What makes a better minibinder for an XkdN-like protein

The target is an XkdN-like protein: MDMKSFLKQNVRKPEEEKVIATKRVLKENGEPEEWIIKAITNTTDDRLRKNNTKTVNRGKGVYVPELDTTAYLKDLVVNSVVYPDLENKEAQDSWNVMGAGQLLDCLLLPGEYNALVEKVQKINGWDISLPDLVDEAKN

The starting minibinder: MGDQLRRVAARARHNSGETYRFGRRVIDALNREHFRAHQELASGRASGDRARELRQRIRKLEYFAIQATTLLMARAPEERFNALLDAIAAYAQ

Predicted starting complex, target first:
Amino acid sequence: MDMKSFLKQNVRKPEEEKVIATKRVLKENGEPEEWIIKAITNTTDDRLRKNNTKTVNRGKGVYVPELDTTAYLKDLVVNSVVYPDLENKEAQDSWNVMGAGQLLDCLLLPGEYNALVEKVQKINGWDISLPDLVDEAKN
Amino acid sequence: MGDQLRRVAARARHNSGETYRFGRRVIDALNREHFRAHQELASGRASGDRARELRQRIRKLEYFAIQATTLLMARAPEERFNALLDAIAAYAQ
């Protein structure tokens, strides 16, 4: 069995992708800033799912985990954005917010945020096309 | 597991003009199946192949819930949401 194709040096690296997340944030030359996104690792994704899983009381003292999908998606975007640096303190202070997720809420309109979420999911290998979704469901 | 989720997804597709209302029902059904899978794992009665199947089911249900949330937040065209509903129904059969 030849494992050459699976060696690190023979596997394509995940690429960074430039996107225009909003036309409201401009470079000095007046053109929209280009955001940079990249794929996360499976280890990071596992952490994001765990961090955004709440324990919900279902009554009678029964507590069960439930993934907060809205919080997970924001965390996924934050961890997928390479540029701008959403952890930048000066930027957060100028908006009177604390944390990358709140800064993201300030920078993007709801529709712009939703479009970025879809691009982030795509770069992470999640494609919602009908044939792919059906094949995944059969696994 | 699959019959209830399949019926909810099919109803949502049939009433596509009310996609957002039925979208919440689909997410609720996914969460109910997610809860049942976690409950069975926590009980300690599942072992070996069954435990692996339940963990895989939990991840797939989370994936579907994430996708449903994404499409509802984006107010995606009915066509895209219906594609997700078809995938959920196929998984649940």

Nothing here was measured: all structures and outcomes come from computational prediction.

Trial 1. Tyr63Phe + Met73Gln edits the binder's helix 3, where Tyr63 rests on the target's Leu133 and Met73 lies against its Tyr113 and Asn114. The prediction: a better binder than the start, making this the template, the design that later edits build on and are compared with. Phe63 touches both Leu133 and Glu136, Gln73 keeps only a backbone hydrogen bond to Asn114, and binder Lys60 gains bonds to the target's tail. Shedding a hydroxyl beside a leucine may help, but the two edits cannot be separated.

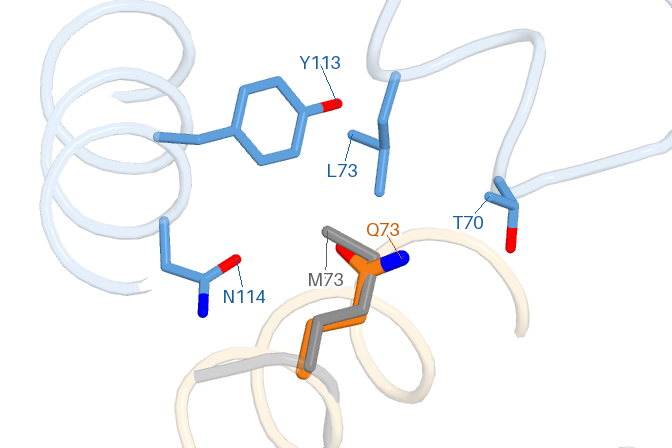
Met73Gln beside target Thr70, Leu73, Tyr113 and Asn114, with the old side chain gray, the new one orange and target residues blue. In every panel, a dashed line is a polar contact in that particular model; the text counts only contacts that most of the models share.

Trial 2. Glu62Leu + Leu84Lys replaces a helix 3 glutamate, salt-bridged to target Arg49 and touching Leu67, and a helix 4 leucine that meets target Leu133. For this variant, predicted binding strength shrinks sharply. No reliable complex emerges. Removing a charge pair or putting a charge against a hydrophobic side chain could each be responsible.

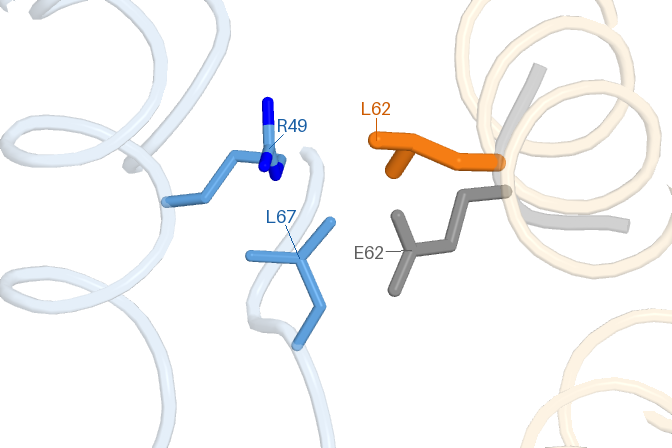
Glu62Leu with target Arg49 and Leu67.

Trial 3. Phe63Val + Leu71Ile + Ala83Leu alters the binder's contacts with target Leu133 and Glu136, Ile128, and Leu130, respectively. Against the template, the trio is predicted to lose heavily on binding. Its placement on the target is uncertain. Valine may leave a gap where the ring was, or leucine may crowd a space that suited alanine.

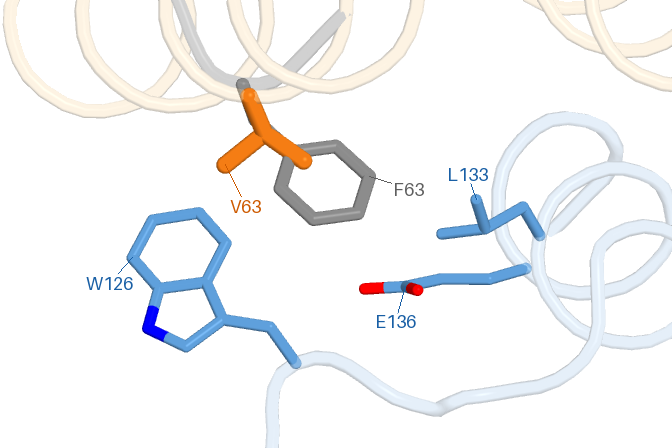
Phe63Val with target Trp126, Leu133 and Glu136.

Trial 4. Phe35Ile + Leu71Phe changes a helix 2 ring lying on the target's strand residues Arg58 and Val64, along with the leucine next to target Ile128. With both in place, the target is modelled as less well engaged than by the template. Ile35 keeps only Val64, binder Gln39 also reaches that valine, and Phe71 still meets Ile128. These modest shifts do not reveal which edit costs more.

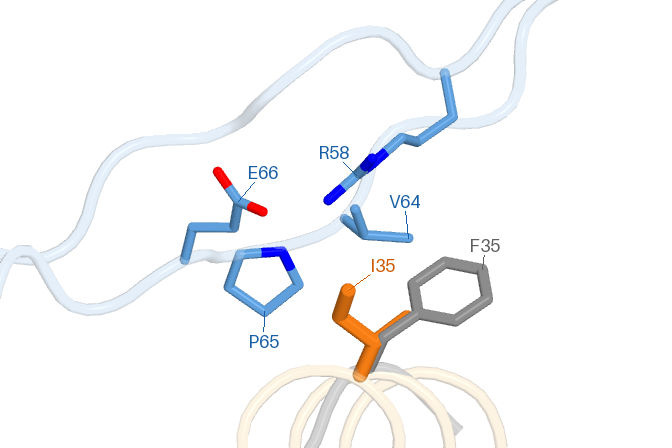
Phe35Ile with target Arg58, Val64, Pro65 and Glu66.

Trial 5. Glu62Met + Ile66Val swaps the partner of target Arg49 and, one helical turn along, the isoleucine nestled against target Leu67, Tyr72 and Leu73. With these edits, the binder is expected to hold the target far less firmly. The prediction settles on no dependable arrangement. Methionine cannot form the salt bridge, and the shorter valine may underfill the hydrophobic patch.

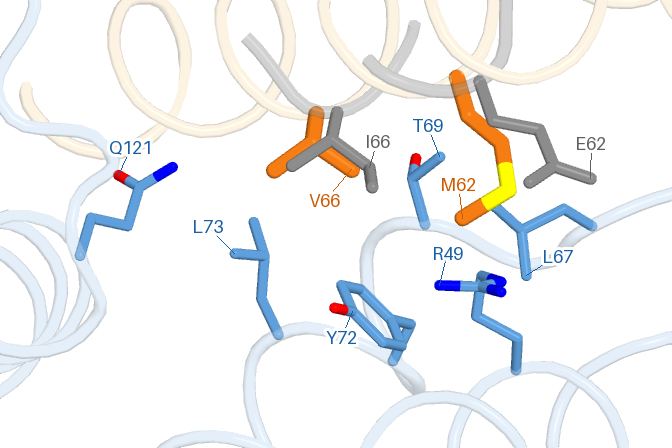
Ile66Val + Glu62Met with target Arg49, Leu67, Tyr72 and Leu73.

Trial 6. Gln56Arg lengthens a helix 3 residue that only grazes Asn139, the target's last residue. The variant is predicted to be about as good a binder as the template, which stays. Arg56 likewise just brushes Asn139, while binder Lys60 drops its hydrogen bond to the target's Ala137 backbone. The new charge seems to find little to do.

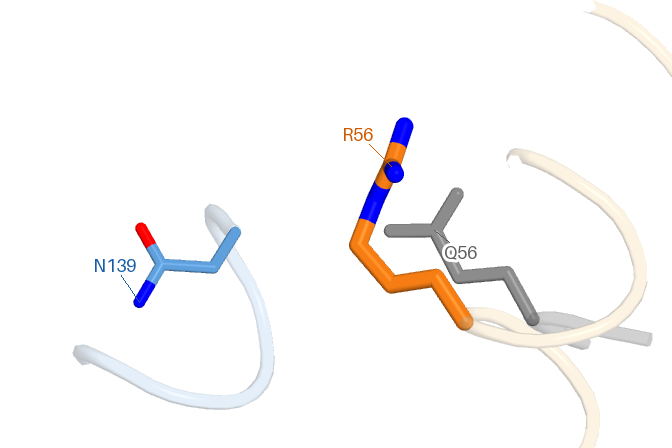
Gln56Arg with target Asn139.

Trial 7. Glu62Tyr + Ala74Tyr + Tyr91Thr replaces the glutamate paired with target Arg49, an alanine skimming target Asn114 and Glu118, and a tyrosine in faint contact with target Ala137. The prediction: a much worse binder. There is no trustworthy complex to inspect. Every loss of Glu62 so far has ended this way, suggesting that the salt bridge matters, though other edits always came along, here a bulky ring at 74.

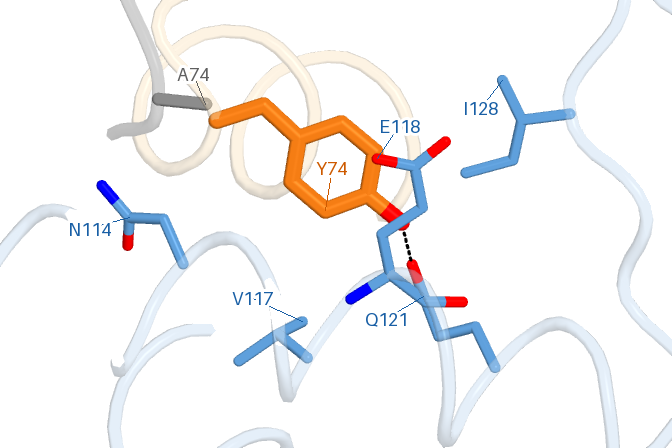
Ala74Tyr with target Asn114, Val117, Glu118 and Gln121.

Trial 8. Gln67Met + Ala83Glu edits a glutamine that hydrogen-bonds to target Gln121 and touches Ile128, and the alanine facing target Leu130. For this variant, computed binding strength falls. Met67 keeps Ile128 but loses the hydrogen bond, and Glu83 sets a carboxylate against Leu130. Either the missing bond or the mismatched charge could explain the drop.

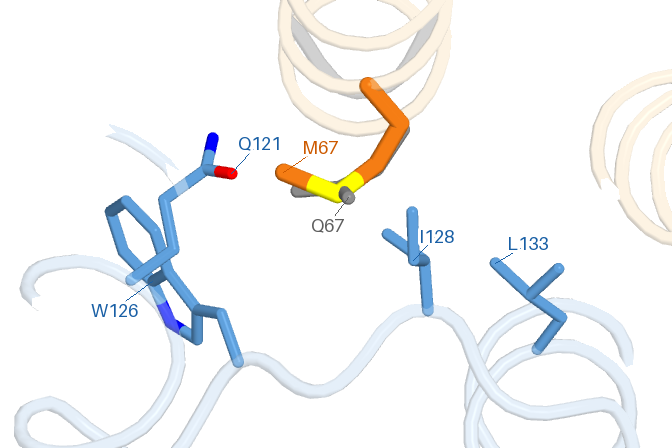
Gln67Met with target Gln121, Trp126, Ile128 and Leu133.

Trial 9. Ile66Leu moves a single methyl branch in the residue that sits against target Leu67, Tyr72 and Leu73. Against the template, it is predicted to lose on binding. Leu66 trades Leu67 for target Thr69, and the binder's Gln67 bond to Gln121, Lys60 bond to Ala137 and Arg80 contact with Ile128 all disappear. Since size and hydrophobicity are unchanged, this patch appears to select for shape.

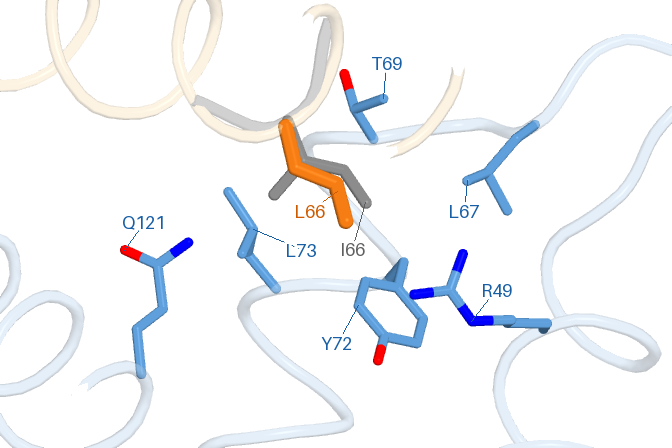
Ile66Leu with target Leu67, Thr69, Tyr72 and Leu73.

Trial 10. Thr70Lys + Tyr91Gln changes a helix 3 threonine hydrogen-bonded to target Gln121 and the helix 4 tyrosine at the edge of target Ala137. With these in place, modelled engagement is far poorer than the template's. Lys70 still bonds to Gln121 and adds Val117, and Gln91 settles on Ala137. However, binder Gln67 loses Gln121, and Lys60 loses bonds to the target's tail. The long lysine may displace its neighbor, though the contacts hardly account for so large a fall.

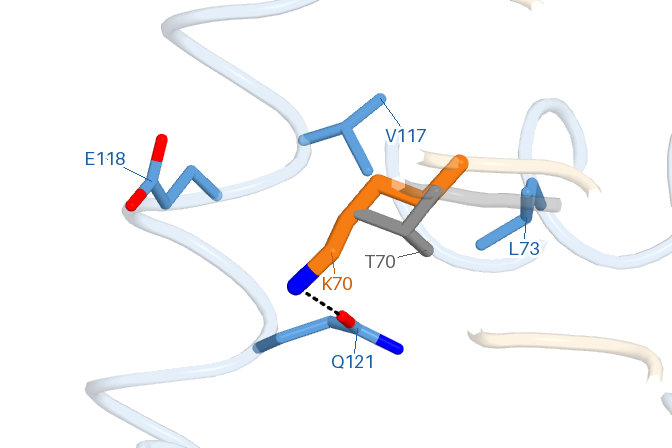
Thr70Lys with target Leu73, Val117, Glu118 and Gln121.

Trial 11. Phe63His + Arg80Tyr replaces the ring on target Leu133 and Glu136, and a helix 4 arginine that pairs with target Glu118 and touches Ile128. With them, the binder is predicted to hold on less firmly. His63 hydrogen-bonds to Glu136 but leaves Leu133, while Tyr80 shifts to target Ser129 and Leu130. The new contacts apparently do not repay the lost hydrophobic packing and salt bridge.

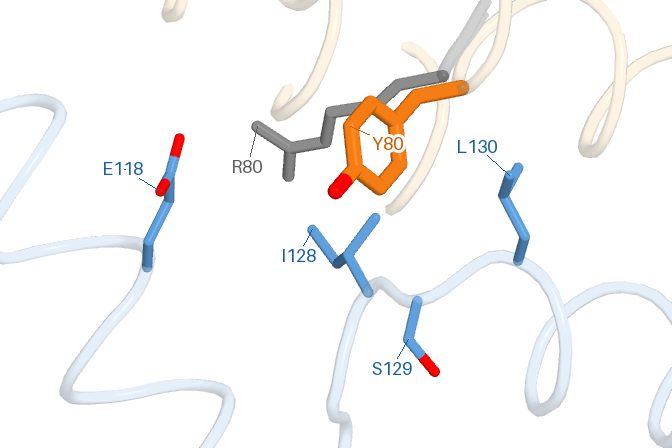
Arg80Tyr with target Glu118, Ile128, Ser129 and Leu130.

Trial 12. Glu18Ala + Arg80Glu + Ala87Val edits a loop residue with no lasting target contact, the partner of target Glu118, and an alanine on target Leu133. This variant is computed to be a worse binder than the template. Ala18 stays uninvolved, Val87 adds target Ala137, and Glu80 disengages. Putting one acid near another is a plausible cause, and binder Arg59's new salt bridges to target Asp45 and Asp46 evidently do not compensate.

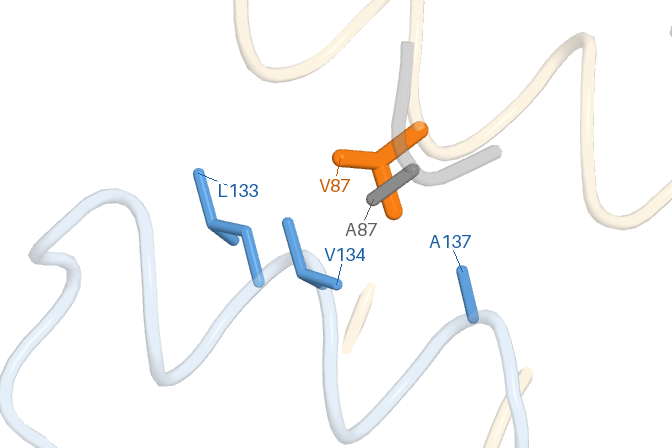
Ala87Val with target Leu133, Val134 and Ala137.

Trial 13. Lys60Arg swaps the helix 3 lysine that hydrogen-bonds to the target's backbone at Glu136, Ala137 and Asn139. The prediction: essentially no change in binding, so the template stays. Arg60 makes no stable contact, while binder Arg59 pairs with target Asp46, albeit near the like-charged Arg49. Either the bonds to the tail are worth little or the new pairing offsets their loss.

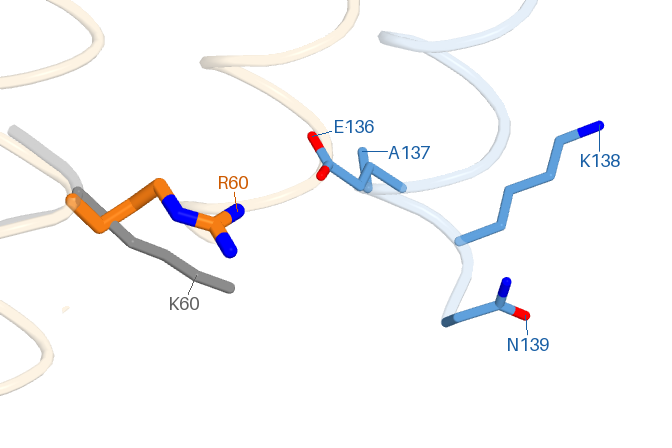
Lys60Arg with target Glu136, Ala137, Lys138 and Asn139.

Trial 14. Tyr20Glu + Gln56Arg combines a change at a helix 2 tyrosine that has no regular target contact with one at the glutamine grazing target Asn139. For this variant, predicted binding strength grows, and it becomes the template. Arg56 now hydrogen-bonds to the Asn139 backbone, while Glu20 remains off the interface. Gln56Arg alone was neutral, so Tyr20Glu seems to contribute, by itself or in combination, through a route the contacts do not show.

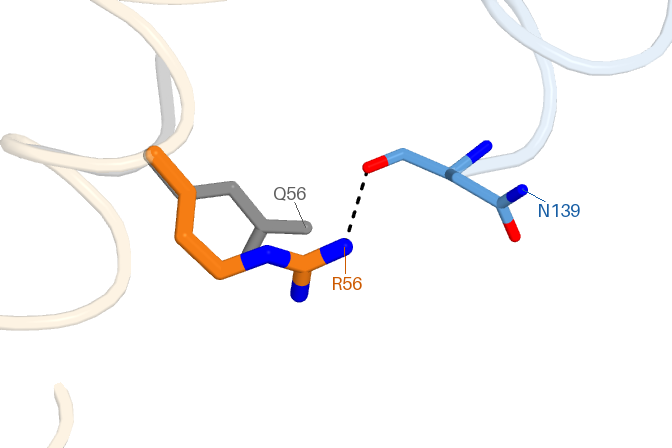
Gln56Arg with target Asn139.

Trial 15. Phe35Gly removes the helix 2 side chain covering target Arg58, Val62 and Val64. Against the template, it is predicted to win on binding, and it takes over that role. Gly35 has only a glancing contact with Val64, so the contacts do not explain the gain. Perhaps helix 2 sits more easily against the strands without a bulky group, which isoleucine still supplied in trial 4.

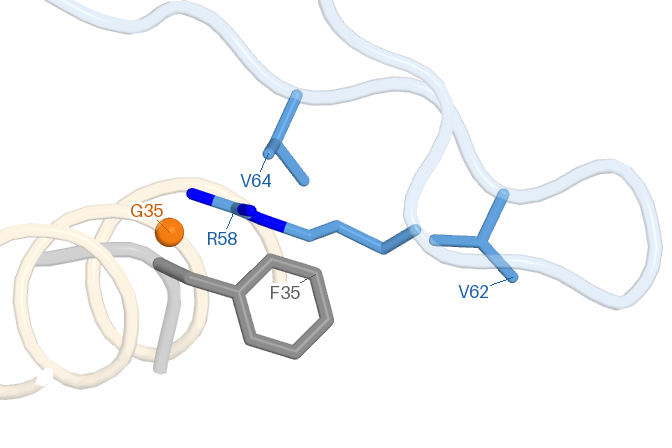
Phe35Gly with target Arg58, Val62 and Val64.

Trial 16. Asn31Gln + Glu79Ser + Ala89Ile changes a helix 2 asparagine hydrogen-bonded to target Glu66, plus two helix 4 residues with no persistent target contact. With these in place, the target is modelled as better engaged than by the template, and all three are kept. Gln31 still lies against Glu66 but now bonds to the backbone of target Leu67, while Ser79 and Ile89 stay clear. Glutamine's extra reach may suit the strand, though no variant tests it alone.

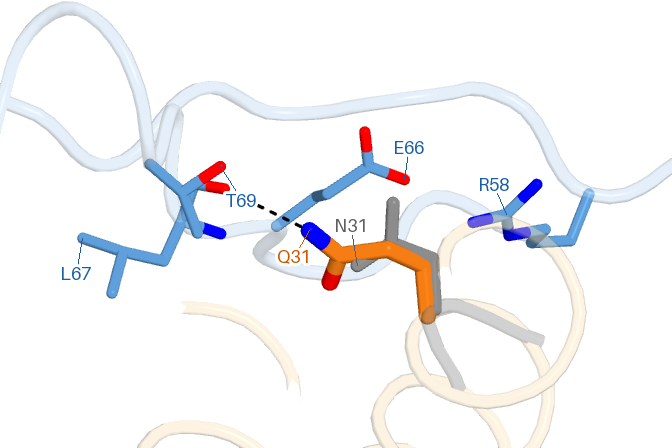
Asn31Gln with target Arg58, Glu66, Leu67 and Thr69.

The best design overall carries the edits of trials 1, 14, 15 and 16. It has a confidently modelled interface and is predicted to bind far better than the start: MGDQLRRVAARARHNSGETERFGRRVIDALQREHGRAHQELASGRASGDRARELRRRIRKLEFFAIQATTLLQARAPESRFNALLDAIIAYAQ

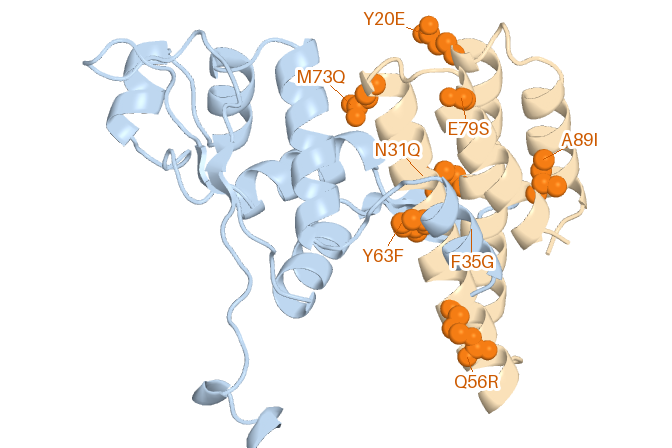
The whole final complex, with the target pale blue, the binder pale orange and side chains that differ from the start as orange spheres.

So what does this target want? The predictions favor a binder whose helix 3 presents closely fitted hydrophobic groups: isoleucine at 66 for target Leu67, Tyr72 and Leu73, and phenylalanine at 63 for target Leu133. On helix 4, they favor small or nonpolar residues, with Ala83, Leu84 and Ala87 covering target Leu130 and Leu133.

Around that core, they favor matched polar partners: an acid at 62 for target Arg49, arginine at 80 for target Glu118, and Gln67 and Thr70 for target Gln121. Along the target's strands, glycine at binder position 35 is preferred to phenylalanine, and Gln31 offers a backbone hydrogen bond. Position 60 accepts lysine or arginine.

The changes to avoid are reshaping Ile66, giving up either of those salt bridges, crowding Gln121 and placing charges against the target's leucines. Only the first was tested alone, so the others are inferences from combined edits.